# Antibody Fv variants against a molybdopterin synthase sulfur carrier subunit

The binder, an antibody Fv, covers a strand-rich surface of the molybdopterin synthase sulfur carrier subunit from Betaproteobacteria, along with nearby loops and the edge of a helix. All structures and binding outcomes here come from computation, not experiment.

Target sequence: MKIRILFFASLREQLGTGAEEIELPADVATVSALRAHLKARGGAYAKAFADKSLVRIAVNQEMVSPADAVKQGDEVAFFPPVTGG

Starting design: VH: EVQLQESGPSLVKPSQTLSLTCSVTGDTNHILILSWIRKFPGNKLEYMGYIFNPEPDEYHPSLKSRISITRDTSKNQYYLQLNSVTTEDTATYYCASGTPYVWGAGTTVTVSS VL: DIVLTQSPATLSVTPGDSVSLSCRASQSIGSYLHWYQQKSHESPRLLIKYASTLESGIPSRFSGSGSGTDFTLSINSVETEDFGMYFCQQWYPTLWTFGGGTKLEIK

The two are predicted to dock like this:
């Protein structure tokens, strides 16, 4: 399964990239599984996607829940937590 | 469905600050990213920058020192401020939502003495 | 900066002709390229996202292809409503840039 990832704001800087096309195993088919897949890379990804992190996720321009599906060709955007201003 | 409309002055003098407002109506639950784009005479498009939560995330490098993008969530309004304008800032200015999938109607700003 | 070069600058055709518009990137951008149409006195309209995915509500006579540095927008059997400006736009890995546009006009 191939998807297109976008990383915004401080996530882009923390991860060192703003965009990635990724091939996922067939069993990585939900938002929560995708987040865990990225976290498992370690390093900056483990820190950015730590369980306590309030990273926001959109699929095809719509905010999603952890159980929502990710499908072939989807755009998945990751946004950092809201800062206090 | 989201509707976007730009408003502000049509004429600004050199060295002044250009200030524009983007008013958003319709289904605003899906506005994650609000961008400003401008079209110069001769049909050249320039992506100016975007905001997705109170902080601007990315500006065009040539504008970085004089641009500000902000919002007021209580009014569903987004703002562009461009300082120290010159005649080369004459353009049609658009706000757009998404990456960017929906565009406003555009507002033409002339910078002239 | 990633530069997008569109060619030709102007394309004159008769309705019913099929056409292809070129967009070339100064470095590889994967499939992170969108195509927009802008008719006279209108705002830009998204046609194709991610090189080849047709946006909902866009006629099937429009199609996109390519990846990396070379991209093509195709219009099969041009209709009178299709005349106007066409822009490509990229996001990879940072701030979006636009091509210079191709004007599609009646012969």
């Amino acid at each position: 399964m191939k998807i297109r990832i976008l990383f915004f704001a401080s996530l882009r800087e923390q991860l060192g990239t703003g965009a990635e096309e990724i091939e996922l195993p067939a069993d990585v088919a939900t938002v929560s599984a995708l987040r865990a897949h990225l976290k498992a890379r370690g390093g900056a990804y483990a820190k950015a996607f730590a369980d306590k992190s309030l990273v926001r996720i959109a699929v095809n321009q719509e905010m999603v829940s952890p159980a929502d599906a990710v499908k072939q060709g989807d755009e998945v955007a990751f946004f950092p937590p809201v800062t206090g201003g | 469905e989201v509707q976007l409309q730009e408003s502000g002055p049509s004429l600004v003098k050199p060295s002044q600050t250009l200030s524009l407002t983007c008013s958003v109506t319709g289904d605003t639950n899906h506005i994650l990213i609000l961008s400003w784009i401008r079209k110069f005479p001769g049909n050249k498009l320039e992506y100016m920058g975007y905001i997705f939560n109170p902080e601007p995330d990315e500006y065009h490098p040539s504008l970085k020192s004089r641009i500000s993008i902000t919002r007021d969530t209580s009014k569903n309004q987004y703002y562009l401020q461009l300082n120290s304008v010159t005649t080369e800032d004459t353009a049609t200015y658009y706000c757009a939502s998404g990456t960017p999938y929906v565009w406003g109607a555009g507002t033409t700003v002339t910078v002239s003495s | 900066d990633i530069v997008l070069t569109q060619s030709p600058a102007t394309l004159s055709v008769t309705p019913g002709d099929s056409v292809s518009l070129s967009c070339r990137a100064s470095q590889s951008i994967g499939s992170y390229l969108h195509w927009y149409q802008q008719k006279s006195h209108e705002s830009p309209r998204l046609l194709i996202k991610y090189a080849s995915t047709l946006e909902s509500g866009i006629p099937s006579r429009f199609s996109g292809s390519g990846s990396g540095t070379d991209f093509t927008l195709s219009i099969n059997s041009v209709e009178t409503e299709d005349f106007g400006m066409y822009f490509c736009q990229q996001w990879y890995p940072t701030l979006w840039t636009f091509g210079g546009g191709t004007k599609l006009e009646i012969k």

Binder residues are labelled HC (heavy chain) or LC (light chain), and unlabelled residues belong to the target. Numbering is sequential along each chain. Each variant is built on, and compared with, the baseline: the best design up to that point.

At the start, HC L32, HC I33, HC Y50, HC F52 and LC W91 cover the hydrophobic side chains of L6, F8 and F79. HC D57 pairs with R12, while LC S31 and LC Y32 lie by R4 and the strand from A19 to E21.

## HC E55V / LC P93S

The prediction for HC E55V / LC P93S is far looser binding than the baseline. HC E55, in CDR-H2, has no lasting hold on the target, and LC P93, in CDR-L3, only grazes R12 and G18. The variant cannot be placed reliably, and these sparse contacts do not explain why.

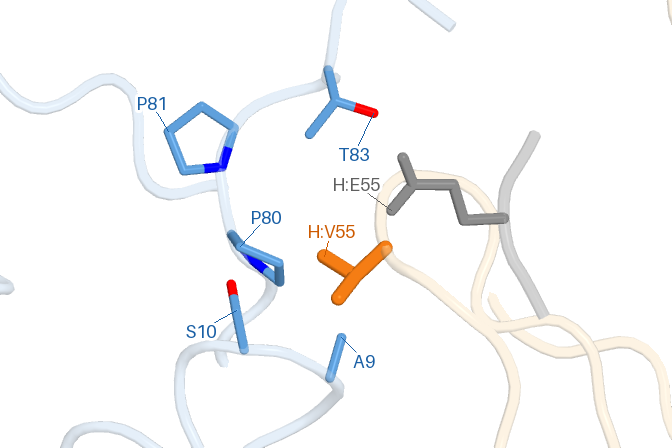
HC E55V laid onto the baseline pose near A9, S10 and P80, with the old side chain gray, the new one orange and target residues blue. These views use one predicted model apiece and draw its polar contacts as dashes; the description keeps to bonds found in a majority of the models.

## LC Y32F

In the LC Y32F variant, the bond with the target is predicted to be about as strong as in the baseline. The CDR-L1 tyrosine hydrogen-bonds to the backbone of I5 and E20. Phenylalanine gives up those bonds and the contact with L6 and E21, but rests against R4, A19 and E20. The hydroxyl appears dispensable, though the baseline stays unchanged.

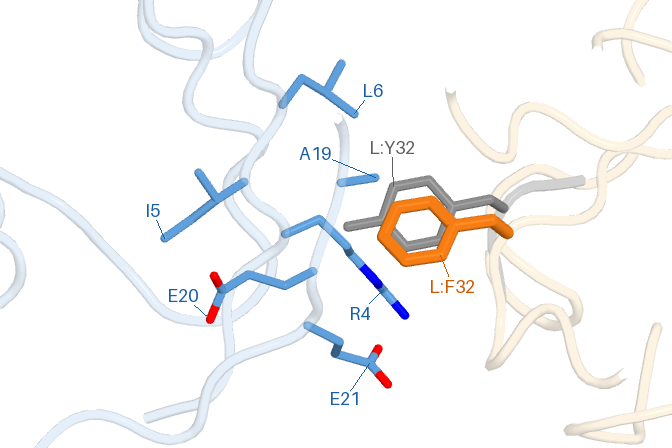
LC Y32F beside R4, I5, A19 and E20.

## LC S31F

In terms of predicted binding, LC S31F makes the binder far inferior to the baseline. The CDR-L1 serine hydrogen-bonds to R4 and E21, and with phenylalanine no dependable complex emerges. A bulky ring without a hydroxyl probably fits poorly beside these charged residues.

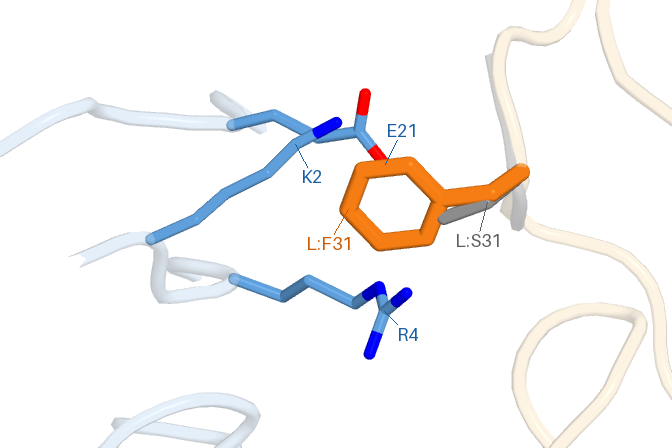
LC S31F laid onto the baseline pose near K2, R4 and E21.

## HC P54H / LC P93E

HC P54H / LC P93E is expected to bind far more loosely than the baseline. HC P54 brushes V82 from CDR-H2, and LC P93 brushes R12 and G18. The variant's placement is uncertain. Removing two prolines may relax both loops, but neither replacement can be singled out.

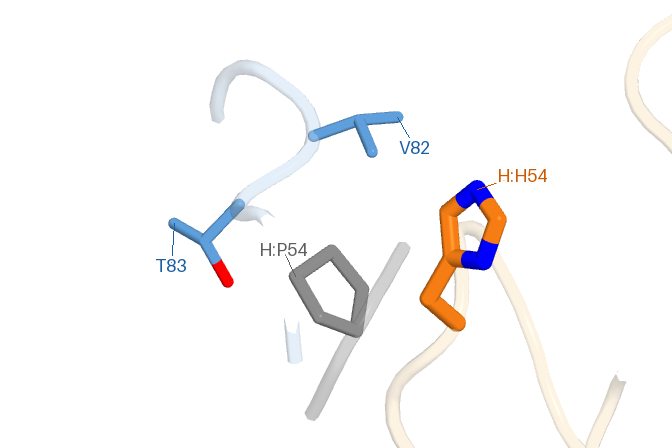
HC P54H beside V82 and T83.

## HC L32A / HC F52N

With HC L32A / HC F52N, the modelled bond with the target is weaker than in the baseline. Both original side chains lie against F79, and HC F52 also meets A9. No trustworthy pose results, plausibly because a short alanine and a polar asparagine leave F79 poorly covered.

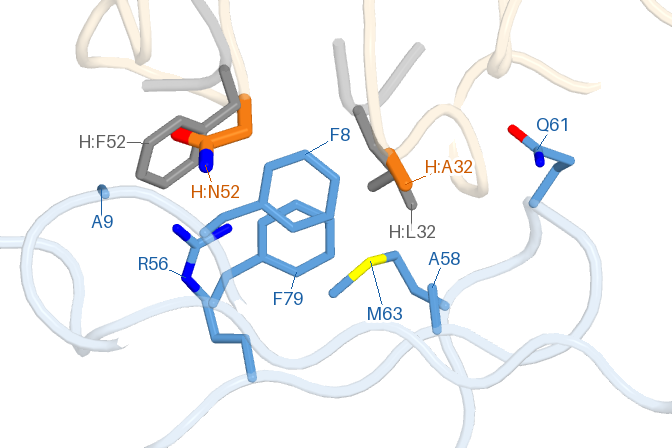
HC L32A and HC F52N around F8, A9 and F79.

## HC E55V / LC W91L

For target binding, HC E55V / LC W91L is predicted to be superior to the baseline. HC 55 stays clear of the target with either side chain. In CDR-L3, the tryptophan sits against L6 and F8, whereas leucine just reaches L6 and A19. LC Y32 gains a hydrogen bond to the E21 backbone, and HC F52 loses contact with A9.

A smaller side chain may let the Fv settle differently, but the contacts do not clearly explain the gain. Both replacements enter the baseline.

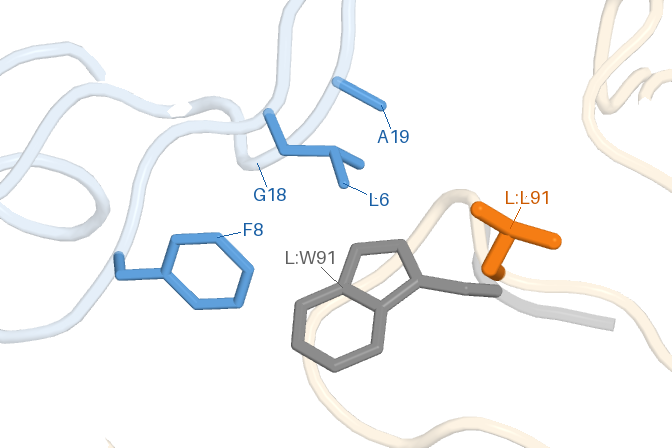
LC W91L beside L6, F8 and A19.

## HC F52H

HC F52H is computed to bind more loosely than the baseline. Phenylalanine spans F8 and F79, while histidine keeps only F79. HC I33 picks up F79, but HC D57 loses its salt bridge to R12 and its hydrogen bond to the A9 backbone. The polar ring seems to suit this patch less well and may unsettle the loop.

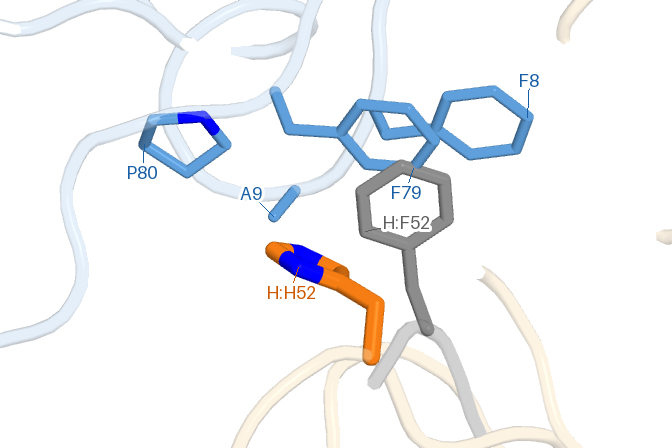
HC F52H beside F8, A9 and F79.

## HC P54L / HC D57T / LC S31Y

In the HC P54L / HC D57T / LC S31Y variant, the predicted bond is far weaker than in the baseline. The original residues engage V82, the A9 and R12 site, and E21, respectively. The variant has no well-defined pose. Losing the acid beside R12 and adding a ring at LC 31 are both plausible causes.

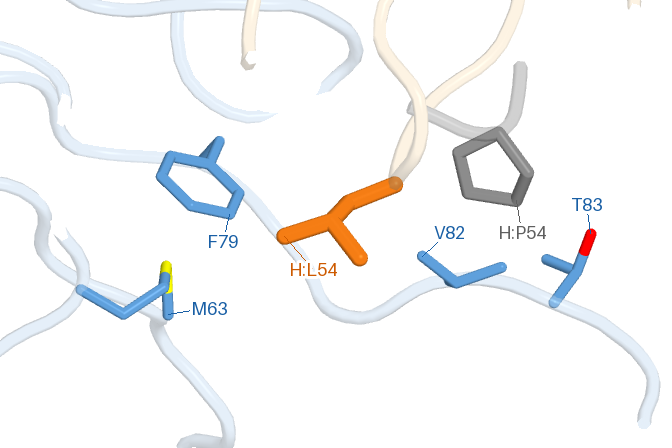
HC P54L near M63, F79 and V82.

## HC Y101R / LC Y32F

In terms of expected binding, HC Y101R / LC Y32F is on par with the baseline. HC Y101, in CDR-H3, touches Q61 and hydrogen-bonds to E75. Arginine finds no stable partner, and HC T99 also loses its bond to E75. LC F32 keeps the tyrosine's packing without its backbone hydrogen bonds. These polar links seem to add little overall, and the baseline is unchanged.

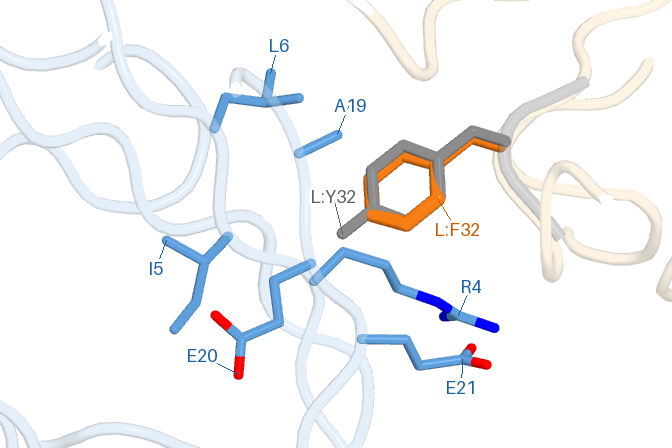
LC Y32F against R4, L6 and A19 to E21.

## HC F52I / HC Y101R / LC Y32F

The prediction for HC F52I / HC Y101R / LC Y32F is far tighter binding than the baseline. HC R101 and LC F32 shed the same hydrogen bonds as before. HC I52 meets F8 and F79, as phenylalanine does, and the neighbouring HC N53 gains a hydrogen bond from its backbone to R56.

Only HC F52I separates this variant from the previous one, so it accounts for the gain in this setting. A compact, branched side chain probably fits the two target rings better. All three replacements carry forward.

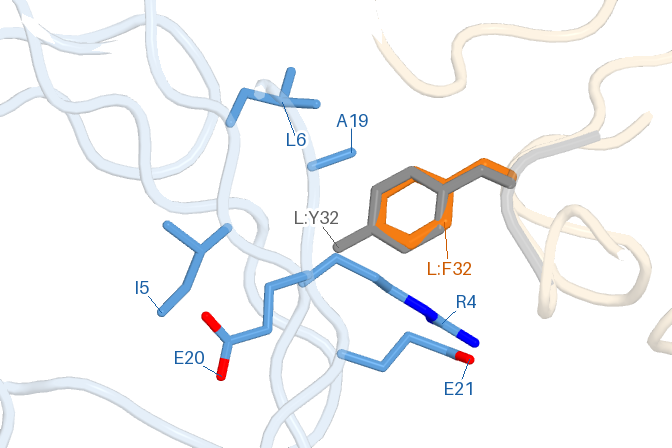
LC Y32F near R4, I5, L6 and A19 to E21.

## HC D57T / HC T99V / LC Y92F

With HC D57T / HC T99V / LC Y92F, the computed bond is far weaker than in the baseline. HC V99 skims L6, Q61 and E75 as threonine does, and LC F92 retains A19. The clear difference is at HC 57, where threonine loses both A9 and the R12 salt bridge. That is the likeliest cause, although it is not isolated.

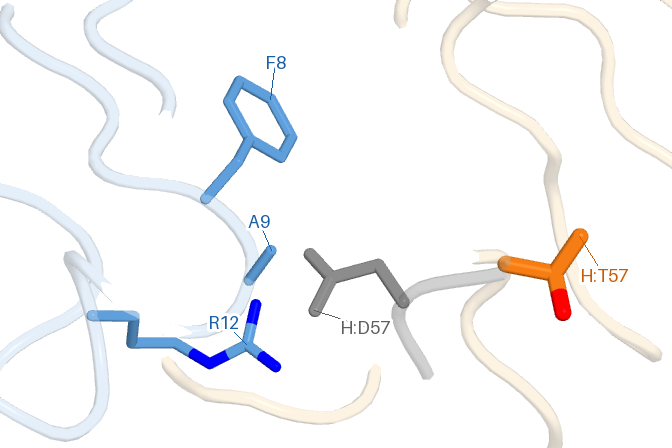
HC D57T beside F8, A9 and R12.

## HC D57F / LC F32H

For target binding, HC D57F / LC F32H is predicted to be far inferior to the baseline. HC F57 holds neither A9 nor R12. LC H32 restores hydrogen bonds to the I5 and E20 backbone but loses L6. Those bonds apparently cannot make up for the losses.

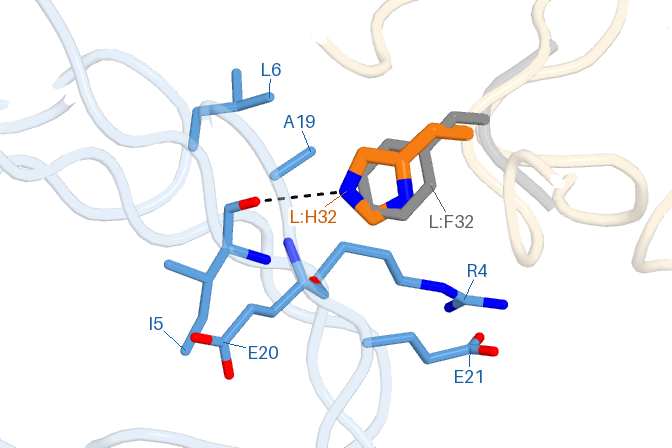
LC F32H beside R4, I5, L6 and E20.

## LC P93S

LC P93S is expected to bind more tightly than the baseline. Proline lightly touches R12, G18 and A19, serine makes no persistent contact, and the bond from HC N53 to R56 disappears. The contacts do not explain the gain, though a more flexible CDR-L3 might.

The replacement joins the baseline. HC E55V is also present, so the pair that fares badly in the starting design is accommodated in this background.

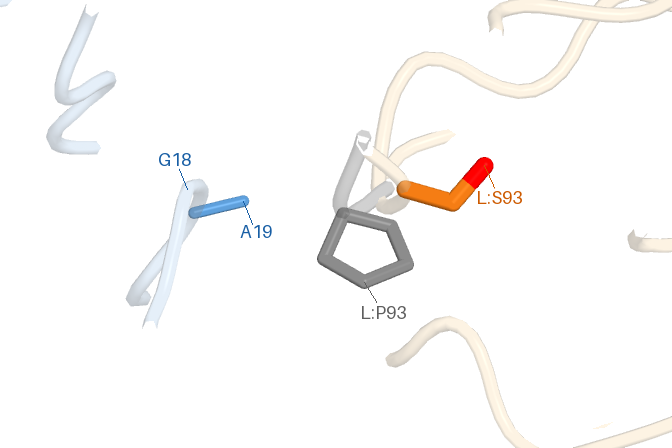
LC P93S near G18 and A19.

## HC P54E / HC D57F

In the HC P54E / HC D57F variant, the modelled bond is weaker than in the baseline. Glutamate only grazes V82, where proline sits snugly, and HC F57 again lets go of A9 and R12. New contacts form between HC L32 and A58, HC N53 and F79, and the LC T94 backbone and R12, but seem not to compensate.

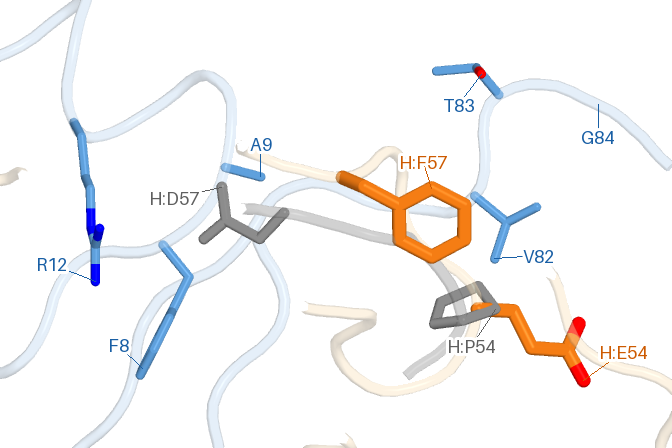
HC P54E and HC D57F near A9, R12 and V82.

## HC L32G / HC Y50G / LC S31T

In terms of predicted binding, HC L32G / HC Y50G / LC S31T is far inferior to the baseline. The glycines give up Q61 and F79 at HC 32, and F8 at HC 50. HC E58 also loses a salt bridge to R12, and LC Y92 leaves A19. LC T31 preserves the hydrogen bonds to R4 and E21, so the stripped hydrophobic cover is the more probable cause.

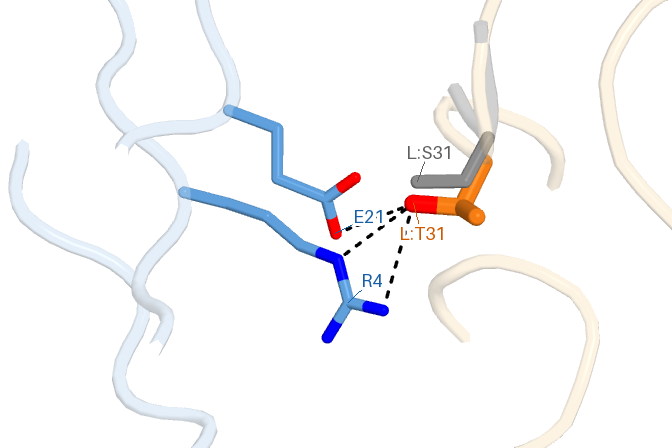
LC S31T beside R4 and E21.

## HC L32I / HC E58M

HC L32I / HC E58M is computed to bind more tightly than the baseline. In CDR-H1, isoleucine keeps the leucine's contacts with Q61 and F79 and adds A58 and M63. Methionine drops the HC E58 salt bridge to R12 with nothing in its place, while the HC N53 backbone regains R56.

Broader packing is a plausible explanation, but the replacements are not tested apart. Both enter the baseline.

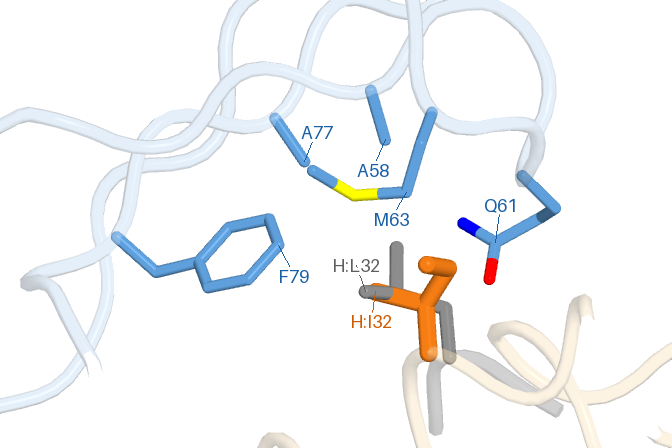
HC L32I among A58, Q61, M63 and F79.

## HC I52T

In the HC I52T variant, the bond is predicted to be about as strong as in the baseline. Threonine keeps F8 and F79, while HC I32 trades A58 for E62. Both side chains branch at the beta carbon, which suggests that shape matters more here than being wholly nonpolar. The baseline keeps isoleucine.

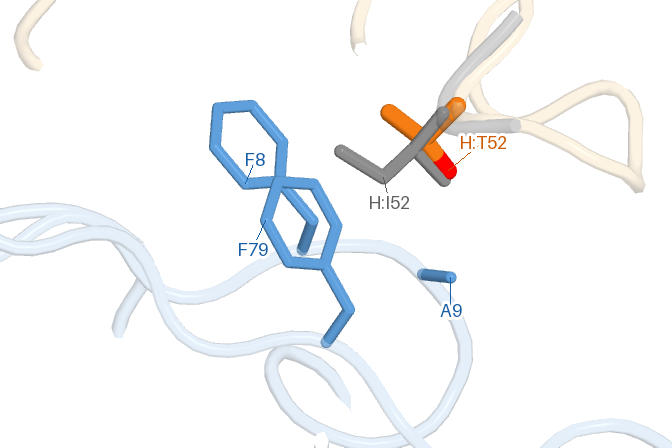
HC I52T beside F8, A9 and F79.

## HC D57Y / LC S31W

For target binding, HC D57Y / LC S31W is expected to be far inferior to the baseline. Large rings replace the aspartate that holds A9 and R12 and the serine that holds R4 and E21. The Fv cannot be positioned with any certainty, consistent with disruption of either polar site or both.

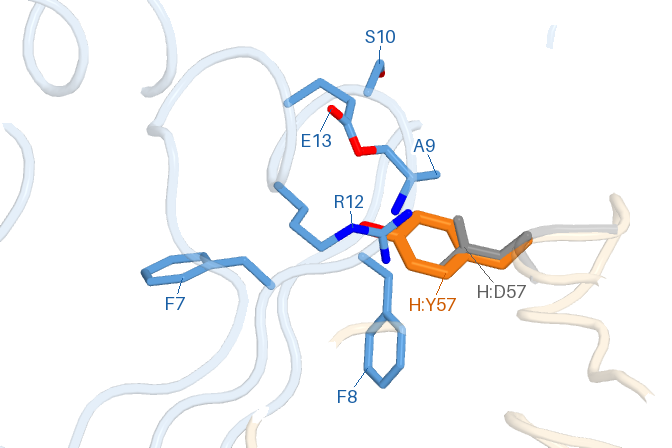
HC D57Y laid onto the baseline pose near A9, S10 and R12.

## The final design

The best design is the HC L32I / HC E58M variant, with a confidently modelled interface and far better predicted binding than the start. In all, it carries HC L32I / HC F52I / HC E55V / HC E58M / HC Y101R and LC Y32F / LC W91L / LC P93S.

Final sequence: VH: EVQLQESGPSLVKPSQTLSLTCSVTGDTNHIIILSWIRKFPGNKLEYMGYIINPVPDMYHPSLKSRISITRDTSKNQYYLQLNSVTTEDTATYYCASGTPRVWGAGTTVTVSS VL: DIVLTQSPATLSVTPGDSVSLSCRASQSIGSFLHWYQQKSHESPRLLIKYASTLESGIPSRFSGSGSGTDFTLSINSVETEDFGMYFCQQLYSTLWTFGGGTKLEIK

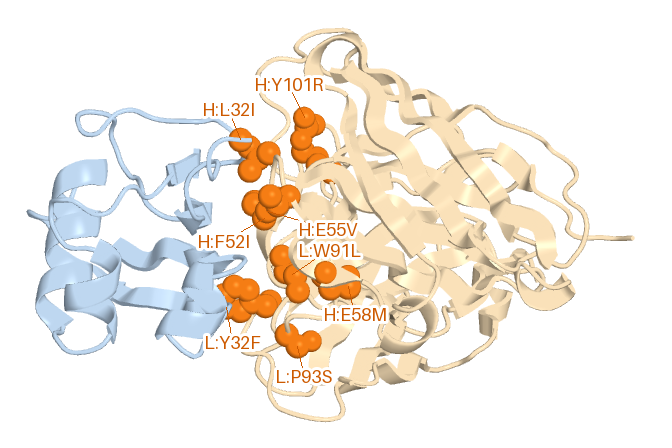
The whole final complex, with the target pale blue, the binder pale orange and side chains that differ from the start as orange spheres.

## What this target wants from a binder

The predictions favor close-fitting cover over F8 and F79. HC 52 suits a compact, beta-branched side chain, isoleucine or threonine, better than phenylalanine or histidine. Isoleucine at HC 32 extends the cover to A58 and M63, while HC I33, HC Y50 and LC W96 surround F8. Variants that cut HC 32 to alanine or glycine, or HC 50 to glycine, fare worse, though always alongside other replacements.

They also favor two polar anchors. One is aspartate at HC 57, facing R12 and the A9 backbone: every variant lacking it scores worse, although none changes it alone. The other is a small hydroxyl side chain at LC 31, facing R4 and E21. Nearby, LC 32 needs no hydroxyl, and phenylalanine covers the strands adequately.

The modelled interface can spare the E75 bond from HC 101 and the R12 salt bridge from HC 58, and it accepts leucine at LC 91 and, in the later background, serine at LC 93. Proline at HC 54, against V82, is the cautious choice. Above all, the predictions advise against aromatic bulk at LC 31, loss of the acid at HC 57, and leaving F8 and F79 uncovered.